# Shaping a nanobody against a Myxococcia DUF3558 protein

The target is a DUF3558 domain-containing protein from Myxococcia: MRRWSLCLAVLAGCSADTPAPLQPLDCVPAQPGELLQRGGAYYRCVDAQLIDGVGCGPEGYPLGYGAKYADRFALEIHPVLSEAGQRFLEDTGACLQQRMAAWITSGSSCGEVWTQAFEDHPGCYLDSGFCALELGDTLIISAAVDPEDHQLPEQQAQLEVIAAGCLDP

The starting binder is a nanobody: QVQLVESGGGLVQAGGSLRLSCAASGYTSSIYAMGWYRQAPGKERELVAGINRKKDVTYYADSVKGRFTISRDNAKNTVYLQMNSLKPEDTAVYYCAALRPGTVLILYWGQGTQVTVSS

The predicted pose of the binder on its target:
Amino acid sequence: MRRWSLCLAVLAGCSADTPAPLQPLDCVPAQPGELLQRGGAYYRCVDAQLIDGVGCGPEGYPLGYGAKYADRFALEIHPVLSEAGQRFLEDTGACLQQRMAAWITSGSSCGEVWTQAFEDHPGCYLDSGFCALELGDTLIISAAVDPEDHQLPEQQAQLEVIAAGCLDP
Amino acid sequence: QVQLVESGGGLVQAGGSLRLSCAASGYTSSIYAMGWYRQAPGKERELVAGINRKKDVTYYADSVKGRFTISRDNAKNTVYLQMNSLKPEDTAVYYCAALRPGTVLILYWGQGTQVTVSS
Repeated sequence: MRRWSLCLAVLAGCSADTPAPLQPLDCVPAQPGELLQRGGAYYRCVDAQLIDGVGCGPEGYPLGYGAKYADRFALEIHPVLSEAGQRFLEDTGACLQQRMAAWITSGSSCGEVWTQAFEDHPGCYLDSGFCALELGDTLIISAAVDPEDHQLPEQQAQLEVIAAGCLDP
Repeated sequence: QVQLVESGGGLVQAGGSLRLSCAASGYTSSIYAMGWYRQAPGKERELVAGINRKKDVTYYADSVKGRFTISRDNAKNTVYLQMNSLKPEDTAVYYCAALRPGTVLILYWGQGTQVTVSS
């Protein structure tokens, strides 16, 4: 029995009650020049590492929004935009992924991911030059968003940030 | 909080003309741009024409340039699409849309109006 008269749990497994340290995810966000090739790959990597590998699933932000639109923008929308519109999509897509990578951890919940990802949208859009987009590019990009996603409360809550930056005097 | 109602669709022979109207109501002072889109059976919805609030910038898809004209009456909050020299390939449901500033990439959509061009 006994070489271990000290608590077995103390020596071998007593640290089992210690929470695992929060870790960055093992996912590399895209650079702007990579978005056509990679599409939504970053978001699929993120989902595979959340909730102990269960992910947030098809209704969560990584798959249900991030990957969906990253793929659609790369495959269907980018080719029909002006050169400036193409650069905007590349810069915005990379910005969103890079901001997510800066805050997401192994302990992030699906609700936190949803909320924080959408909070990054207005800043990424403004920093990537949304206000300077040509009318056709703006209308083409806007129409790529599914109608049910237009109704999200998160889209409604961000009005002031974008409006202040883009309103024509 | 913006409602859009299209009208003016119908059946027309090739070479004919139609004028579509889209009346906006509700919180219309925030509308930044308006556009007409169309969707033919089995195809993706495509932008046809757009106009900004000041009416100094317009967009036309290559397939309609020289045939279609978008215009806007800000006093009536109404956008128009004059469609001339219609072709069978213009057959589609036409949708009006309005873009609000501050809901970037979010459009309000009308319910659509059918345009059918017979040969």

The site centers on a largely hydrophobic helix, target residues Leu135 to Ala143. The binder's framework residues Tyr37, Leu47 and Trp109 lie against it, the CDR2 loop meets one end, and CDR3 reaches toward target Tyr125, Phe130 and Leu159. Numbering is sequential along each chain, with no antibody scheme.

All structures and outcomes here are computed, and none has been tested experimentally. Each variant is compared with the baseline, the best design so far.

## CDR1 and CDR2 along the central helix

What does Val57→Glu do in CDR2?

Result: Predicted affinity rises, and this variant becomes the baseline. Valine simply rests against target Leu135, whereas glutamate keeps that contact and adds a hydrogen bond to its backbone. The binder also shifts, bringing its Pro101 against target Phe130 and Ile162 and moving its Glu44 away from the like-charged target Glu76. Both the bond and the repositioning may contribute.

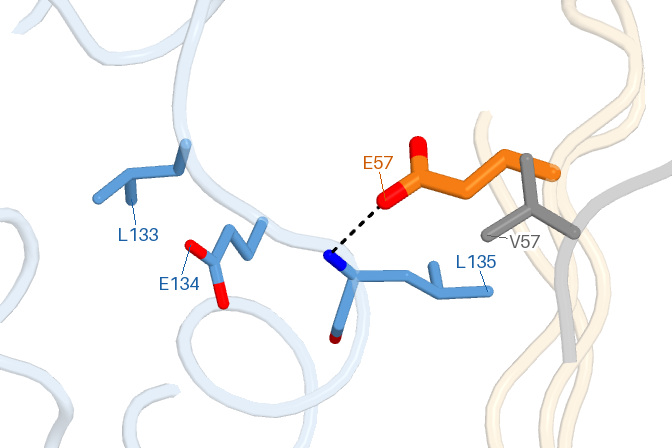
Val57→Glu, with the old side chain in gray, the new one in orange, and target Leu133, Glu134 and Leu135 in blue. Dashes in these pictures mark polar contacts in a single prediction; a bond that most other predictions lack is treated as absent in the text.

How does Met34→Thr in CDR1 fare alongside Asn52→Tyr in CDR2?

Result: Predicted affinity is essentially unchanged, so the baseline stays. Position 34 only grazes target Leu139 with either side chain. The larger Tyr52 settles against target Leu135, but the binder moves and its Glu57 lets go of that same residue, so one contact may merely replace another.

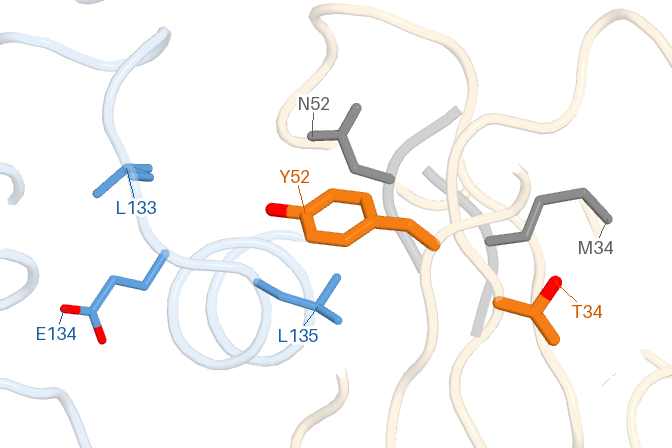
Asn52→Tyr and Met34→Thr, shown with target Leu133, Glu134 and Leu135.

What happens when Gly35→Gln adds a side chain in CDR1?

Result: The variant underperforms in silico. Glutamine reaches target Leu139, which glycine hardly contacts, but the pose shifts and binder Tyr37 loses its hydrogen bond to that leucine's backbone. The added bulk seems to displace a more useful interaction.

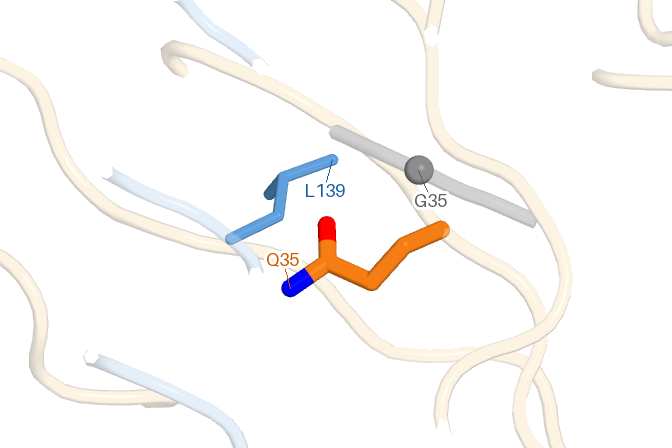
Gly35→Gln beside target Leu139.

## CDR2 and CDR3 across the site

What if Glu57→Val in CDR2 accompanies Thr103→Pro and Val104→Ile in CDR3?

Result: The modelled interaction gets weaker. Binder Thr103 touches target Phe118, Pro122, Gln155 and Gln158 and makes a backbone hydrogen bond with target His121. Proline, which has no backbone NH to donate, keeps none of these. Position 104 trades target Tyr65, Phe118 and Gln155 for Val145, and position 57 loses its hydrogen bond. Any of the three swaps could be responsible.

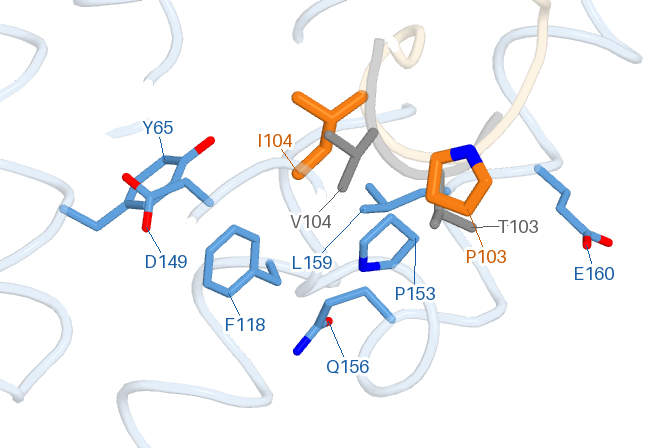
Thr103→Pro and Val104→Ile, with the old binder overlaid on the new pose near target Tyr65, Phe118 and Leu159.

Does Asp56→Pro in CDR2 make a difference?

Result: It brings a predicted loss. Neither residue has a lasting contact with the target, so direct contacts do not explain this. Proline may constrain the loop: the binder shifts, separating its Pro101 from target Phe130 and its Thr103 from target Pro122.

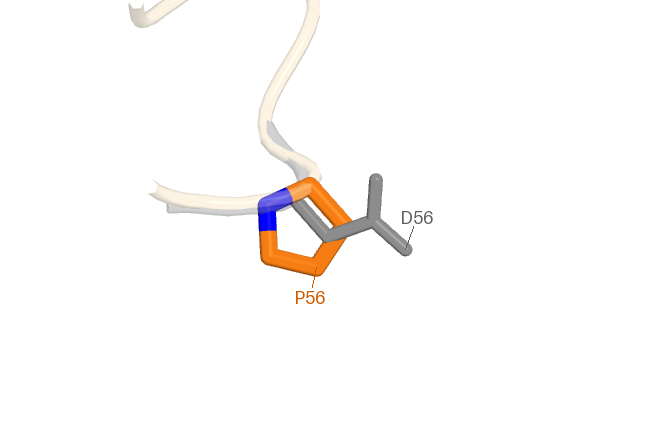
Asp56→Pro, with the old binder overlaid on the new pose and no target residue close enough to draw.

What follows from Gly50→Gln, also in CDR2?

Result: Predicted affinity falls sharply. Gly50 sits just within reach of target Leu135 and Leu139, and with glutamine the binder can no longer be placed reliably. There may be no room for a long polar side chain beside these leucines.

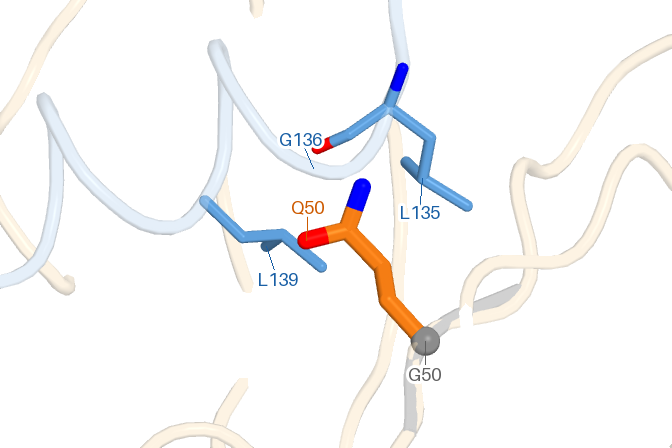
Gly50→Gln, with the variant overlaid on the earlier pose near target Leu135, Gly136 and Leu139.

How does CDR3 respond to Pro101→Phe?

Result: The swap is expected to reduce affinity. Proline nestles against target Phe130 and Ile162, while the larger aromatic ring lies against target Leu167 instead. The shifted pose also returns binder Glu44 to the vicinity of target Glu76. Extra hydrophobic surface apparently does not make up for the rearrangement.

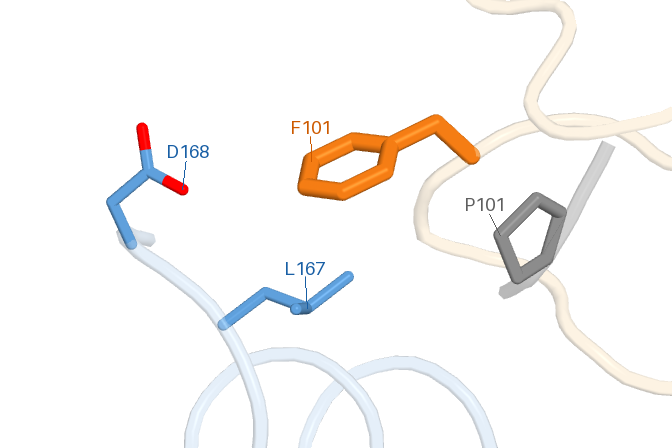
Pro101→Phe, with the old binder overlaid on the new pose beside target Leu167 and Asp168.

What comes of combining Glu57→Val with the CDR3 swaps Val104→Ile and Leu107→Pro?

Result: This is a large predicted loss. Position 57 again gives up its hydrogen bond, and Ile104 meets target Tyr125 in place of valine's partners. Pro107 keeps target Ser142 but exchanges Ala143 for His150, while binder Pro101 loses both its hydrophobic partners. A reshaped CDR3 is a plausible cause, though no single swap can be blamed.

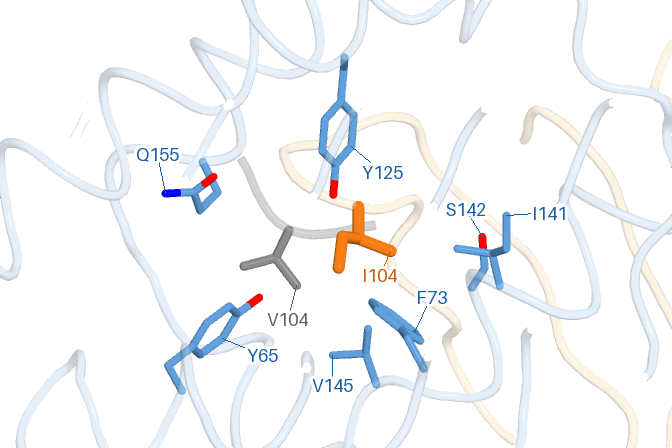
Val104→Ile among target residues including Tyr65, Tyr125 and Gln155.

What do Leu99→Phe and Thr103→Ile do together in CDR3?

Result: The modelled interaction gets much weaker. Phe99 adds target Leu139 to leucine's contact with Ser142, and Ile103 makes its backbone hydrogen bond with target Gln155 instead of Thr103's partner, His121. Meanwhile binder Pro101 leaves target Phe130 and Ile162, and binder Leu105 leaves target Tyr125. The two bulkier side chains may fit at their neighbors' expense.

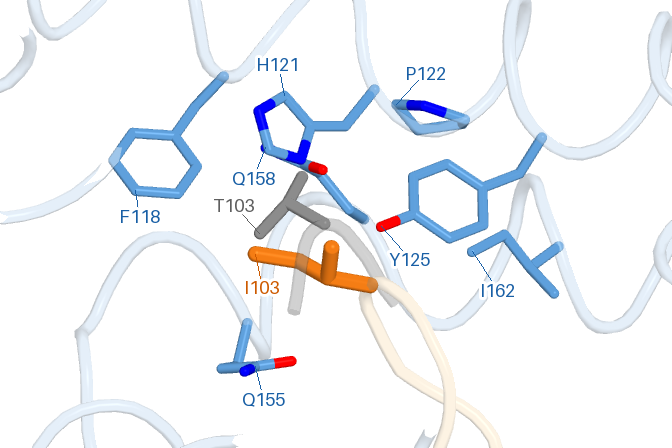
Thr103→Ile near target Phe118, His121, Gln155 and Gln158.

What about Asn52→Tyr in CDR2 with Pro101→His and Val104→Pro in CDR3?

Result: The variant outperforms the baseline in silico, and all three swaps are carried forward with Glu57. His101 only brushes target Ala163, but Pro104 leaves valine's partners for target Phe130, Leu159 and Ala163, so a proline ring still covers this hydrophobic patch. Tyr52 again takes over target Leu135 from binder Glu57. Since Tyr52 brings no net change in its earlier pairing, the rearranged CDR3 may matter more, though these swaps are not tested separately.

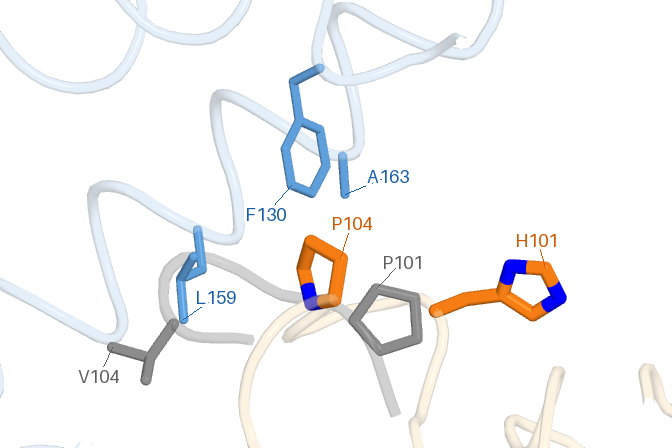
Val104→Pro and Pro101→His, with the old binder overlaid on the new pose near target Phe130, Leu159 and Ala163.

## The CDR3 tip and the contacts around it

How do Gly102→Ile and Leu105→His play out in CDR3?

Result: They give a predicted gain and join the baseline. Ile102 lays a branched hydrophobic side chain on target Phe130, Ala163 and Cys166, where glycine offers almost nothing. His105 keeps leucine's contacts with target Tyr125 and Leu159 and also touches Ile141, Val145 and His150. It hydrogen bonds to target Tyr125 and the backbones of Ile141 and Ser142, suggesting that a polar ring suits this pocket. Binder Arg100 also gains a salt bridge to target Glu160. The credit belongs to the pair.

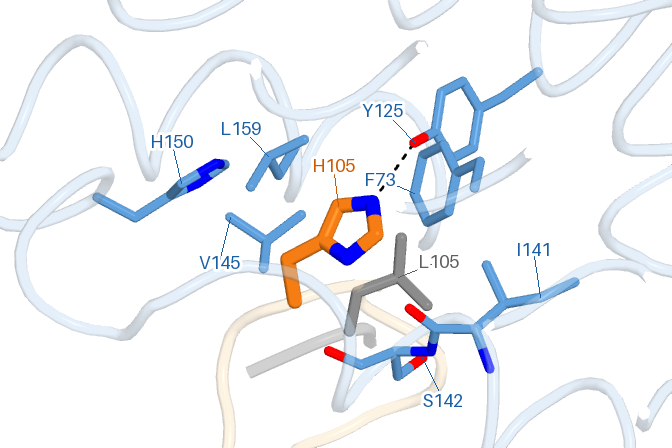
Leu105→His among target Tyr125, Ile141, Ser142, Val145, His150 and Leu159.

What is the effect of Gly35→Ser in CDR1 with His105→Asn in CDR3?

Result: Predicted affinity falls steeply. Asparagine preserves the hydrogen bond to target Tyr125 but lacks histidine's bonds to the backbones of target Ile141 and Ser142, so polarity alone may not suffice. Ser35 presses on target Leu139, as glutamine does at that position, and could share the blame.

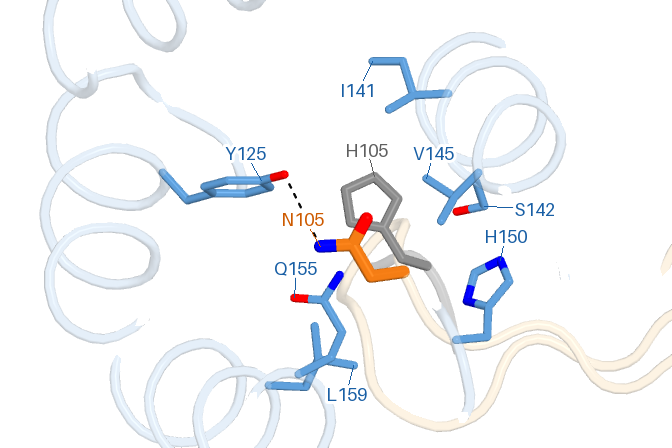
His105→Asn with target Tyr125, Ile141, Ser142, His150 and Gln155.

Where do Tyr59→Trp in CDR2 and Pro104→Ile in CDR3 lead?

Result: The variant underperforms by a wide margin in silico. Tryptophan keeps tyrosine's contacts with target Leu135 and Gly136. Ile104 retains target Tyr125 and Phe130, leaves Ile162, and spreads onto Phe88, Ile141 and Ser142. Binder His105 loses its hold on target Ile141, so isoleucine may be crowding its neighbor, although an effect of tryptophan cannot be excluded.

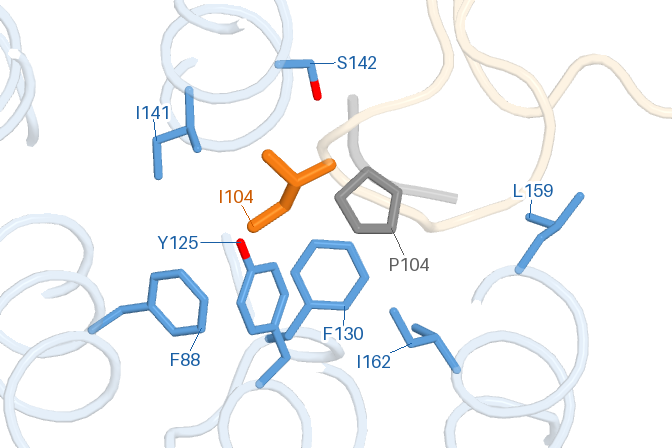
Pro104→Ile near target Phe88, Tyr125, Phe130, Ile141 and Ser142.

And Tyr59→Lys in CDR2, paired with Leu99→Ile in CDR3?

Result: The pair is expected to reduce affinity greatly. Lysine, lacking tyrosine's broad ring, keeps target Gly136 but loses Leu135. Ile99 touches target Leu139 just as leucine does, yet binder His105 again parts from target Ile141. Branching close to the backbone might disturb CDR3, but the two swaps cannot be disentangled.

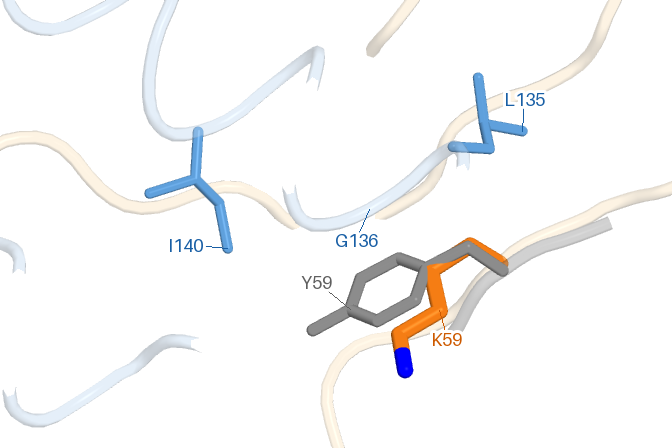
Tyr59→Lys beside target Leu135, Gly136 and Ile140.

What happens with Thr103→Tyr, His105→Gln and Leu107→His, all in CDR3?

Result: The modelled interaction weakens. Tyr103 adds hydrogen bonds with target Glu160 and Ser142. Gln105, however, exchanges histidine's network for a bond to target Gln155, and His107 gives up leucine's contacts with target Ser142 and Ala143. The new bonds apparently fail to offset these losses.

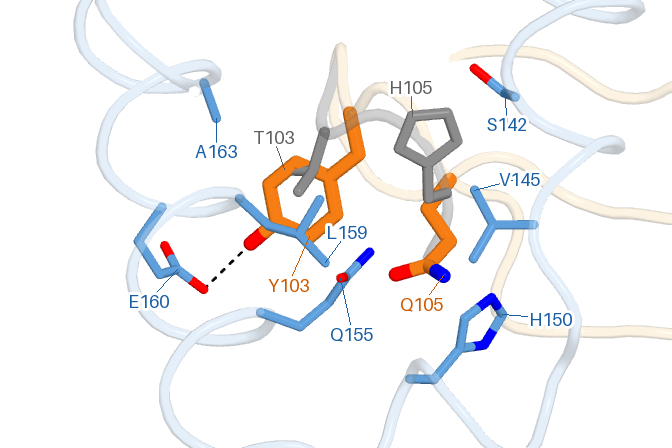
His105→Gln and Thr103→Tyr with target Ser142, Gln155, Leu159 and Glu160.

How does Gly50→Met in CDR2 fare with Arg100→Tyr and Ile106→Ser in CDR3?

Result: The predicted loss is large. No dependable pose emerges, so only the old contacts offer clues. Tyrosine cannot form Arg100's salt bridge to target Glu160, and serine removes the hydrophobic side chain lying against target Gln156 and Leu159. Methionine also adds bulk at position 50, where glutamine alone is enough to unsettle the pose.

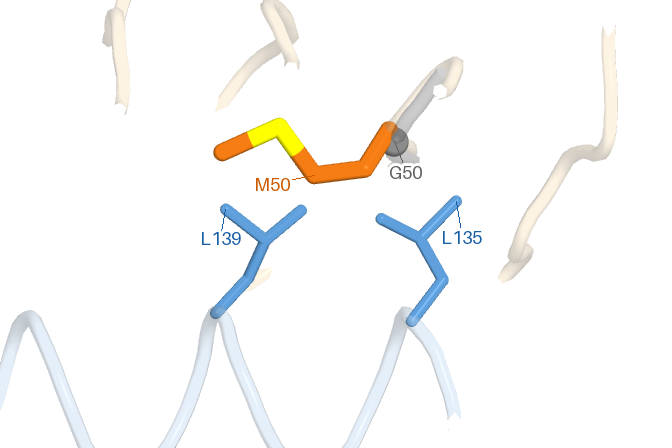
Gly50→Met, with the variant overlaid on the earlier pose near target Leu135 and Leu139.

## The whole interface

The best design carries Asn52→Tyr, Val57→Glu, Pro101→His, Gly102→Ile, Val104→Pro and Leu105→His, a large predicted gain over the start.

Its sequence is: QVQLVESGGGLVQAGGSLRLSCAASGYTSSIYAMGWYRQAPGKERELVAGIYRKKDETYYADSVKGRFTISRDNAKNTVYLQMNSLKPEDTAVYYCAALRHITPHILYWGQGTQVTVSS

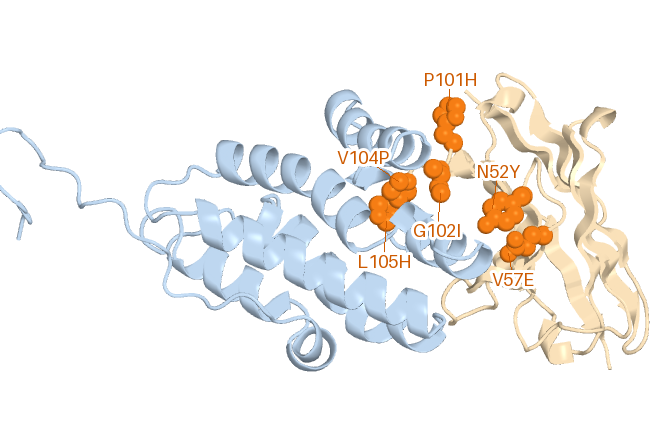
The final complex, with the target in pale blue, the binder in pale orange, and side chains that differ from the start as orange spheres.

Along the target's central helix, the predictions favor aromatic and aliphatic side chains: binder Tyr37, Leu47, Tyr52, Tyr59, Leu99, Leu107 and Trp109, with Tyr37 and Tyr52 also hydrogen bonding to the target backbone. Binder Glu57 helps when introduced, but its contact does not survive into the final interface.

In CDR3, they favor hydrophobic Ile102 and Pro104 over target Phe130, a positive Arg100 opposite target Glu160, and a polar ring, His105, bonded to target Tyr125, Ile141 and Ser142. These features arise from combined swaps, so they are best supported as a set.

The predictions argue against enlarging binder Gly35 or Gly50, and against proline at 56 or phenylalanine at 101. Variants with isoleucine at 104, a replacement for Leu107, or a disturbed His105 network also underperform in silico, though each contains several swaps. On this target, a new contact appears to be worth little if it pulls neighboring residues out of place.